# Designing a minibinder for a Streptomycetaceae nitrogen fixation protein

Target, a nitrogen fixation protein from Streptomycetaceae or possibly one domain of it: MDEQENVAWCPSSKPDRPEAVVLGVHADSDGLSYLDTPVPAAEATVFLPVDVLPTKAIRFAAHCYAECAQRVGDDCGLVTKVARHAPSVEESSLPKCHLRPRCKWWQQTGIDACRRCPLVVHDVKVGDELTMRIANPNVAADEV

Starting binder, 64 residues: MSKEELIKLFFKNLDIIAKPLGISDEEVEEIKKKVIEIVNNKDLSDEEVHEILTEIFHDILLNR

Computed backbone of the complex, before any changes:
């Protein structure tokens, strides 16, 4: 049981962490529909075919861990690139997000991250150059 | 997982994702009835039930 409420979370994780939960689901290319109630990732993935990338349809969240390839010192390098370079949703209001109080992206970057978070998912088969450079941990924010 | 455990988990997952995906209460009930009918087919193994539920869940997530 995670009793420490100050552990930061990443809203764009893989489902294989033991604490991983479903943050939301994608419908077509309309962005992310956030769940009201988190679902353990292990439960959600029981019904996904082995040949389908779970992250194509489902946004997962897990702890922001120190060994993450995207980490730059104490900061998340990914959200720095997302906030600076990724497209923003058109709406001025933020979606309700149960993760936000513990979200590293919110804590580090605030509203600029949340306006882009719904659109961060990308189809690896048809990815554009910008999306791939943002996601690549070897590309610094000033090199995107 | 047993058939009973798989069904319970499937219904839990369906109830949670339905609203974000725009699936009506009527559609949810139709899906649940289909699943119950499948489980009542006495010749299916736990693995076969799992495969069928996976196909249904995949269609729900990726065809919306």
């Amino acid at each position: 049981m995670d009793e420490q409420e100050n552990v930061a979370w990443c809203p764009s994780s893989k489902p294989d962490r033991p604490e991983a939960v479903v943050l939301g689901v994608h419908a077509d290319s309309d962005g992310l529909s956030y769940l009201d109630t988190p679902v353990p990732a292990a439960e959600a993935t029981v019904f996904l075919p082995v040949d389908v990338l779970p992250t194509k349809a489902i946004r997962f969240a897990a702890h922001c861990y120190a060994e993450c390839a995207q980490r730059v010192g104490d900061d998340c390098g990914l959200v720095t690139k997302v906030a600076r370079h990724a497209p923003s949703v058109e709406e001025s209001s933020l979606p309700k997000c149960h993760l936000r109080p513990r979200c590293k992206w919110w804590q580090q970057t605030g509203i600029d991250a949340c306006r882009r978070c719904p659109l961060v998912v990308h189809d690896v088969k048809v990815g554009d150059e910008l999306t791939m450079r943002i996601a690549n941990p070897n590309v610094a924010a000033d090199e995107v | 997982m047993s058939k009973e455990e798989l069904i319970k988990l499937f219904f839990k997952n369906l109830d949670i994702i339905a609203k974000p995906l725009g699936i009506s209460d009527e559609e949810v009930e139709e899906i649940k009835k289909k699943v119950i009918e499948i489980v009542n087919n006495k010749d299916l193994s736990d693995e076969e039930v799992h495969e069928i539920l996976t196909e249904i869940f995949h269609d729900i997530l990726l065809n919306r």

The site runs from target strand residue V25, through a loop carrying S33, L35 and V39, to helical E43 and V46. Beyond them lie F47, L48 and P49 in another loop, then V52 and I58. The binder meets this largely nonpolar surface with its helices 1 and 3.

All structures and binding outcomes here come from computation, not measurement. Mutations are always in the binder, and each mutant is compared with the parent sequence, the best design so far.

## The end of helix 1 and the face of helix 3

If P20A were adopted, would it be worth keeping for binding purposes?

Prediction: Yes, binding improves, and this mutant becomes the parent sequence. Like the proline, alanine touches target L35 and makes a backbone hydrogen bond to target S33. With no contact gained, the benefit may lie within helix 1, since proline lacks the amide hydrogen that a regular helix uses.

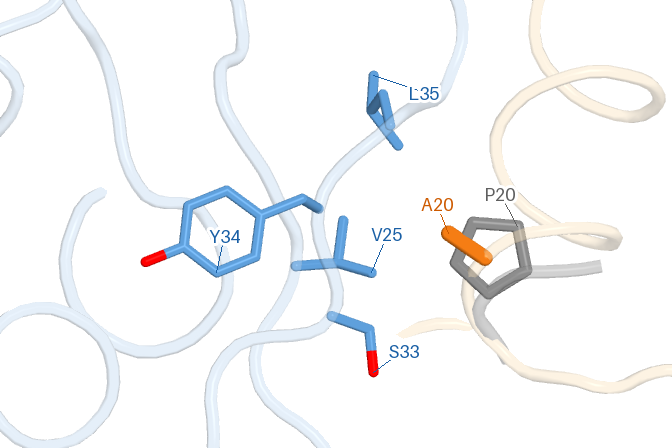
P20A beside target V25, S33, Y34 and L35, with the old side chain gray, the new one orange and target residues blue. Dashes in these pictures mark polar contacts in a single prediction; the text goes by what most predictions agree on, which may be fewer bonds.

Do I16M, I17A and L61I together weaken or strengthen binding to the target?

Prediction: They weaken it. In helix 1, M16 trades target V39 for V22, and A17 loses the isoleucine's contact with target V25. In helix 3, I61 leaves target V25 and I58 and only grazes L48 and A57. Thinner nonpolar cover of the target's strands is a plausible cause, though no single mutation can be blamed.

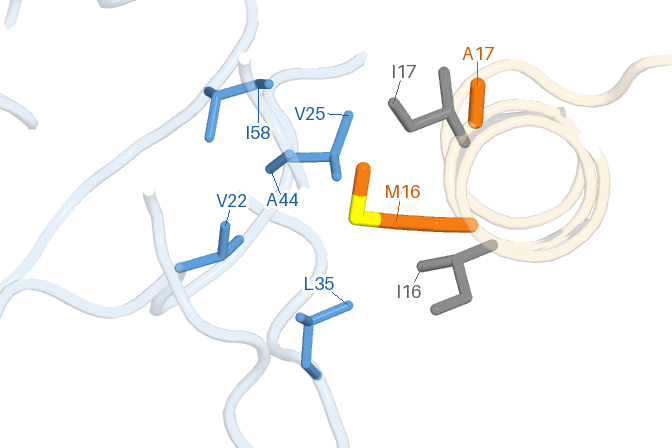
I16M and I17A near target V22, V25 and L35, with the old binder laid onto the new pose.

Any binding penalty from T54F?

Prediction: Yes, a penalty. The helix 3 threonine sits against target F47, L48 and P49, while phenylalanine misses L48. Binder H58 also loses target P49, and binder N13 loses its hydrogen bond to the target E43 backbone. The ring may be too bulky for this spot.

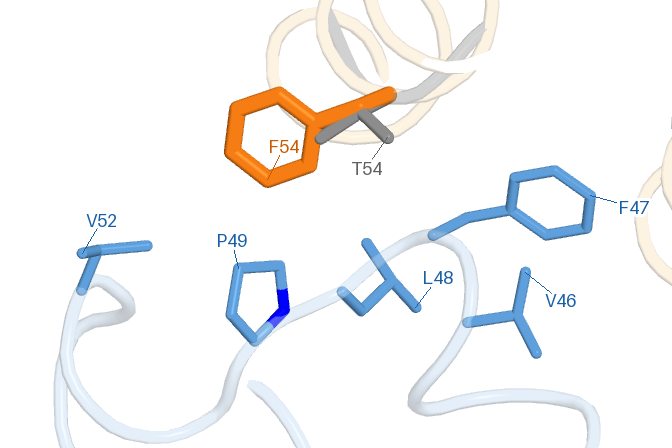
T54F beside target F47, L48 and P49.

Would the N13L and I17F mutant hurt the binder's grip on the target?

Prediction: No, it would improve it, and both mutations enter the parent sequence. L13 gives up the asparagine's hydrogen bond to the target E43 backbone and rests against target F47. F17 keeps the isoleucine's contact with target V25 and also reaches V22 and I58. Burying more nonpolar surface along helix 1 probably helps, but the two contributions cannot be separated.

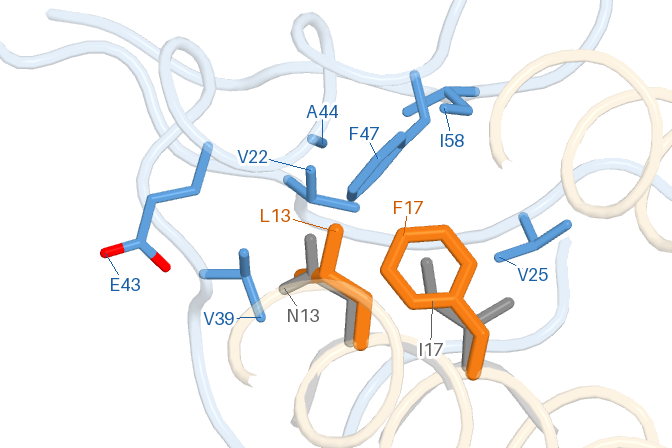
N13L and I17F among target V22, V25, E43, F47 and I58.

## Around target F47 and V39

Do E37S and F57M make this a weaker binder of the target?

Prediction: No, binding is about the same, and the parent sequence stays. Position 37, in helix 2, has no stable target contact before or after. In helix 3, M57 keeps the phenylalanine's contact with target F47 and adds L48, while binder F17 shifts from target V22 and I58 to L48. Flexible, nonpolar methionine seems able to stand in for the ring.

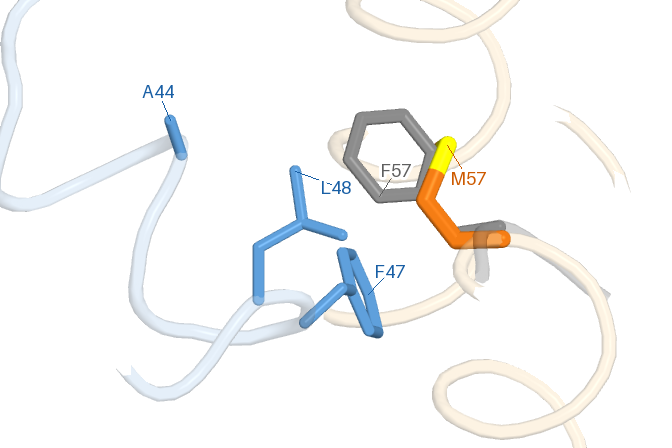
F57M beside target A44, F47 and L48.

Would L6A with L53I be worth keeping for binding purposes?

Prediction: No, binding declines. Both leucines, in helices 1 and 3 respectively, lie against target F47. I53 still does, but A6 hardly reaches it. Less cover for the aromatic ring is a likely cost, although isoleucine's branching near the backbone could also matter.

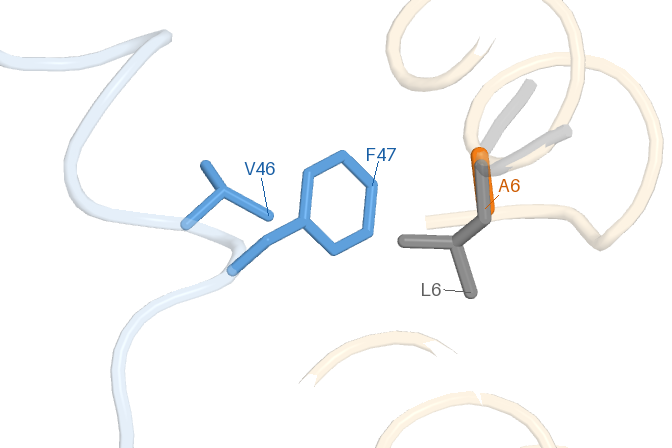
L6A beside target V46 and F47.

Does I16H weaken or strengthen binding to the target?

Prediction: Neither; it is roughly steady, so the parent sequence is retained. Histidine keeps the isoleucine's contact with target V39 and exchanges L35 for a hydrogen bond to target T37. Binder L13 also picks up target E43 and A44. The polar gain may offset the nonpolar loss.

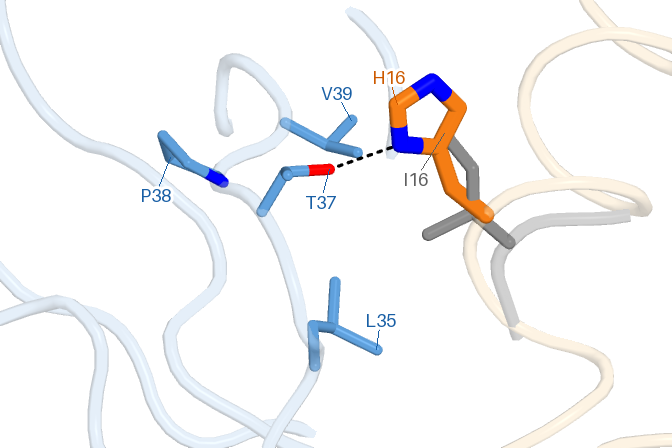
I16H beside target L35, T37 and V39.

Any binding penalty from combining I16H, L53F and F57M?

Prediction: None; it is a bonus, and all three join the parent sequence. Here H16 touches target L35 and V39 as isoleucine did, and positions 53 and 57 stay against target F47. Binder L13 gains target E43 and A44, and binder L61 gains target V25, while binder F17 loses target V22 and I58.

I16H and F57M each appeared in a neutral mutant, which points toward L53F, perhaps through aromatic contact with target F47. It is never tried alone, however, so the gain belongs to the combination.

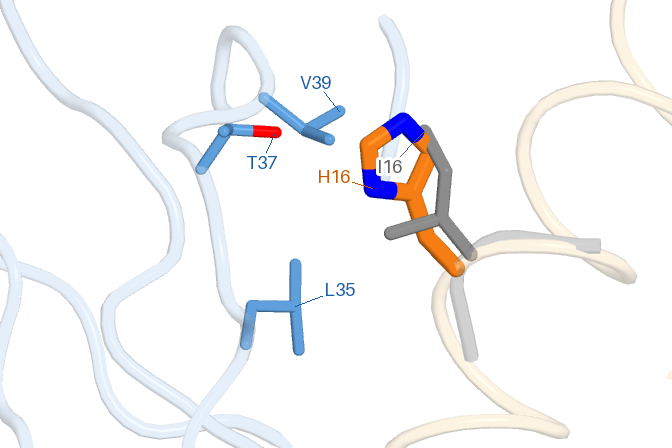
I16H in the triple mutant, beside target L35, T37 and V39.

## The target's V46 to P49 stretch

Would H50L hurt the binder's grip on the target?

Prediction: No, binding should hold about steady, and the parent sequence keeps H50. This helix 3 histidine touches target V46 and F47 and hydrogen-bonds to the V46 backbone. Leucine retains only the F47 contact, suggesting that the bond is dispensable.

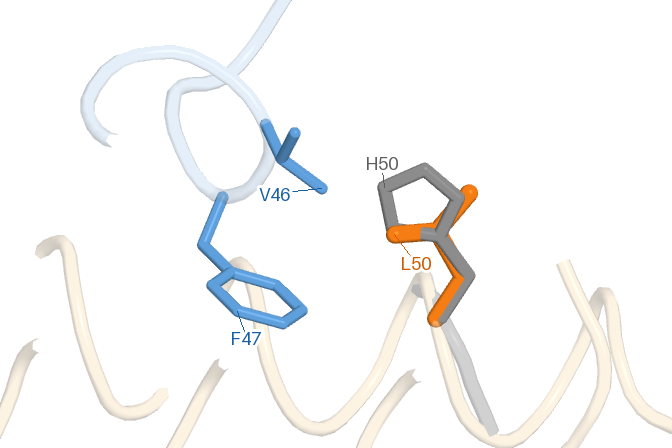
H50L beside target V46 and F47.

Do F10Y and M57L make this a weaker binder of the target?

Prediction: Yes, much weaker. Both positions still touch target F47, and L57 adds L48. Along helix 3, though, binder T54, H58 and L62 lose target L48, P49 and V52, respectively, as other contacts form. Tyrosine's hydroxyl in helix 1 may be hard to bury, or branched leucine may fit poorly where methionine and phenylalanine both serve. This mutant cannot distinguish the two.

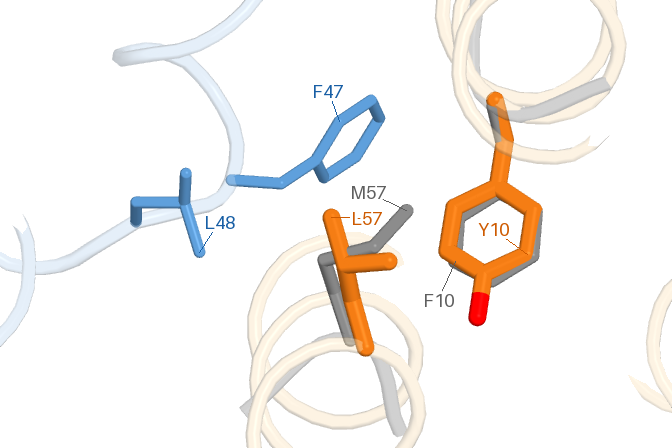
F10Y and M57L beside target F47 and L48.

If M57Q were adopted, would it help binding?

Prediction: No, binding declines sharply. Glutamine still touches target F47 and adds a hydrogen bond to its backbone, but the binder takes a different pose. Since glutamine is close to methionine in size, the likely problem is a polar amide in a nonpolar environment.

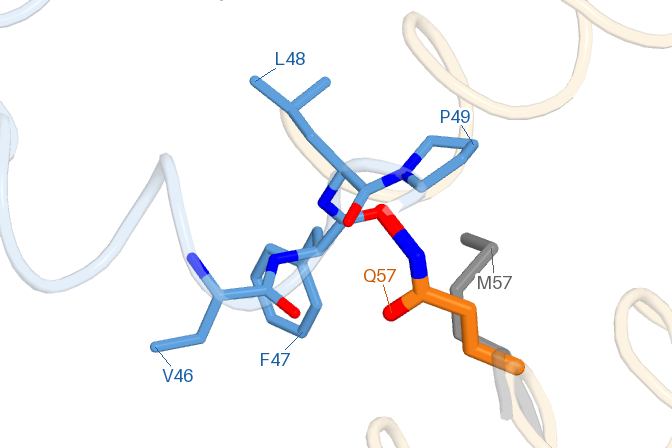
M57Q near target V46, F47, L48 and P49, with the old binder laid onto the new pose.

## Along helix 1 and at the C-terminus

Do L9A and R64E weaken or strengthen binding to the target?

Prediction: They weaken it. Binder L9 spans target E43, V46 and F47, whereas alanine reaches only F47. The terminal arginine only brushes target D28, and glutamate makes no lasting contact. Binder L62 also loses target V52. The shortened side chain at 9 seems the likelier cause, though a negative charge near target D28 may contribute.

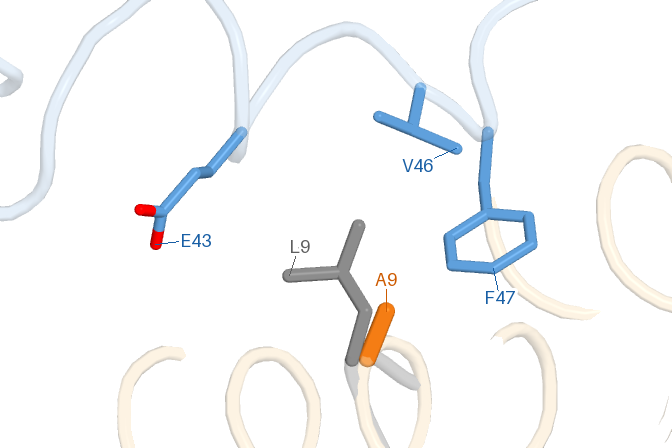
L9A beside target E43, V46 and F47.

Any binding penalty from L9F?

Prediction: Yes, a large one. Phenylalanine touches the same target residues as leucine, E43, V46 and F47, so the contacts do not explain the drop. Taken with the alanine mutant, it suggests a space suited to leucine's size and shape.

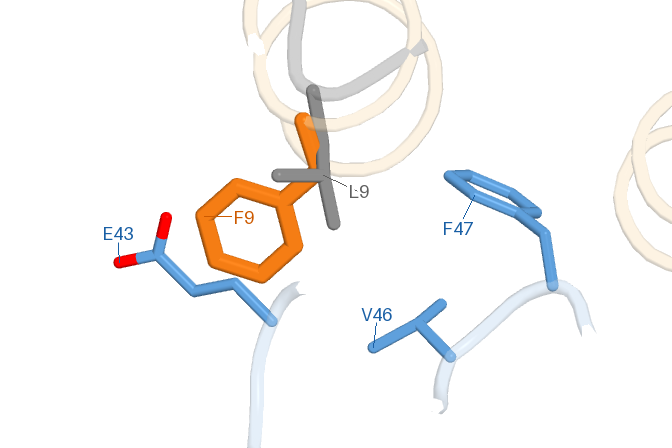
L9F beside target E43, V46 and F47.

Would the K12E, A20L and R64K mutant hurt the binder's grip on the target?

Prediction: Yes, it would weaken binding greatly, and the pose changes. The salt bridge from binder K12 to target E43 disappears, with E12 instead touching target V25 and hydrogen-bonding to S33. L20 loses the alanine's contacts with target S33 and L35, and K64 lacks even the arginine's faint touch on target D28. Charge repulsion at 12 and crowding at 20 are both plausible causes.

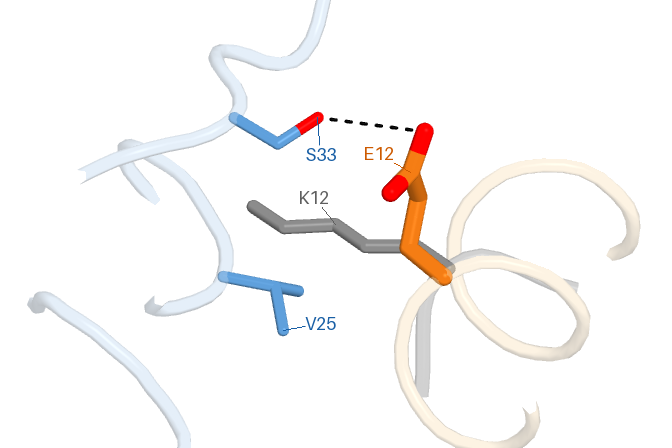
K12E with target V25 and S33, the old binder laid onto the new pose.

Do K19W and L21A make this a weaker binder of the target?

Prediction: Yes, weaker. Binder K19 forms a salt bridge with target D36, while tryptophan finds no stable partner. Binder L21 covers target V25 and A27, while alanine only skims V25. Losing either the charge pair or the nonpolar cover could account for the decline.

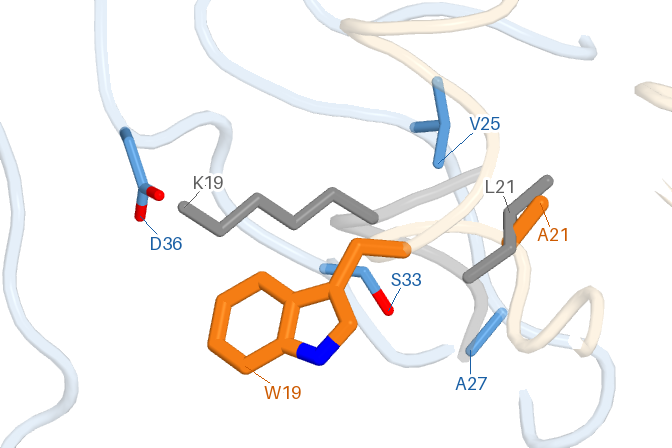
K19W and L21A near target V25, A27, S33 and D36.

Would L6M with L62F be worth keeping for binding purposes?

Prediction: Not especially; binding barely changes, and the parent sequence stands. M6 preserves the leucine's contact with target F47. At the end of helix 3, F62 keeps target V52 and A57 and adds K56, but binder F17 loses target L35 and binder L61 loses target V25. These shifts may cancel out.

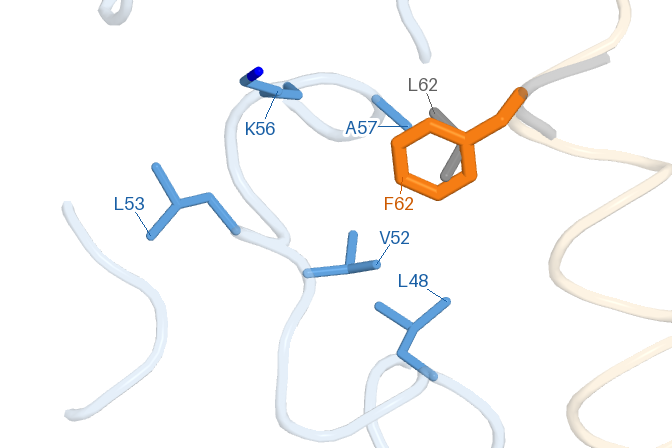
L62F beside target V52, K56 and A57.

## The whole interface

The best design carries N13L, I16H, I17F, P20A, L53F and F57M. It is predicted to bind far better than the starting binder, with a confidently modelled interface.

Its sequence: MSKEELIKLFFKLLDHFAKALGISDEEVEEIKKKVIEIVNNKDLSDEEVHEIFTEIMHDILLNR

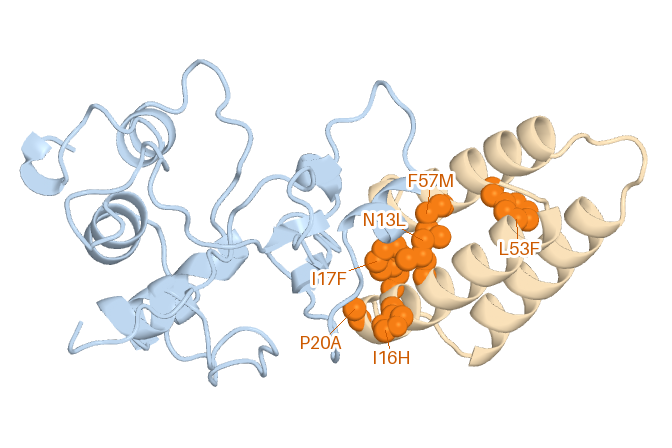
The final complex, with the target pale blue, the binder pale orange and side chains that differ from the start as orange spheres.

The predictions favor a nonpolar enclosure for target F47, built from binder L6, L9, F10, L13, F53 and M57, with H50 and T54 alongside. Fit matters as well as greasiness: leucine is preferred at 9, and compact threonine at 54. Position 57 accepts methionine or phenylalanine, 6 appears to accept methionine, and 50 tolerates leucine.

Over target V25 and L35, they favor substantial nonpolar side chains such as binder F17, L21 and L61, with a small alanine at 20 and histidine or isoleucine at 16. They also support keeping binder K12 and K19 opposite target E43 and D36, although these lysines are changed only alongside other residues.

The clearest things to avoid are phenylalanine at 9 or 54 and glutamine at 57. Combinations that trim the larger nonpolar contact residues to alanine also fare worse, as do F10Y with M57L and the mutant containing K12E and A20L. Throughout, well-fitted nonpolar contact appears to count for more in predicted binding than an extra hydrogen bond.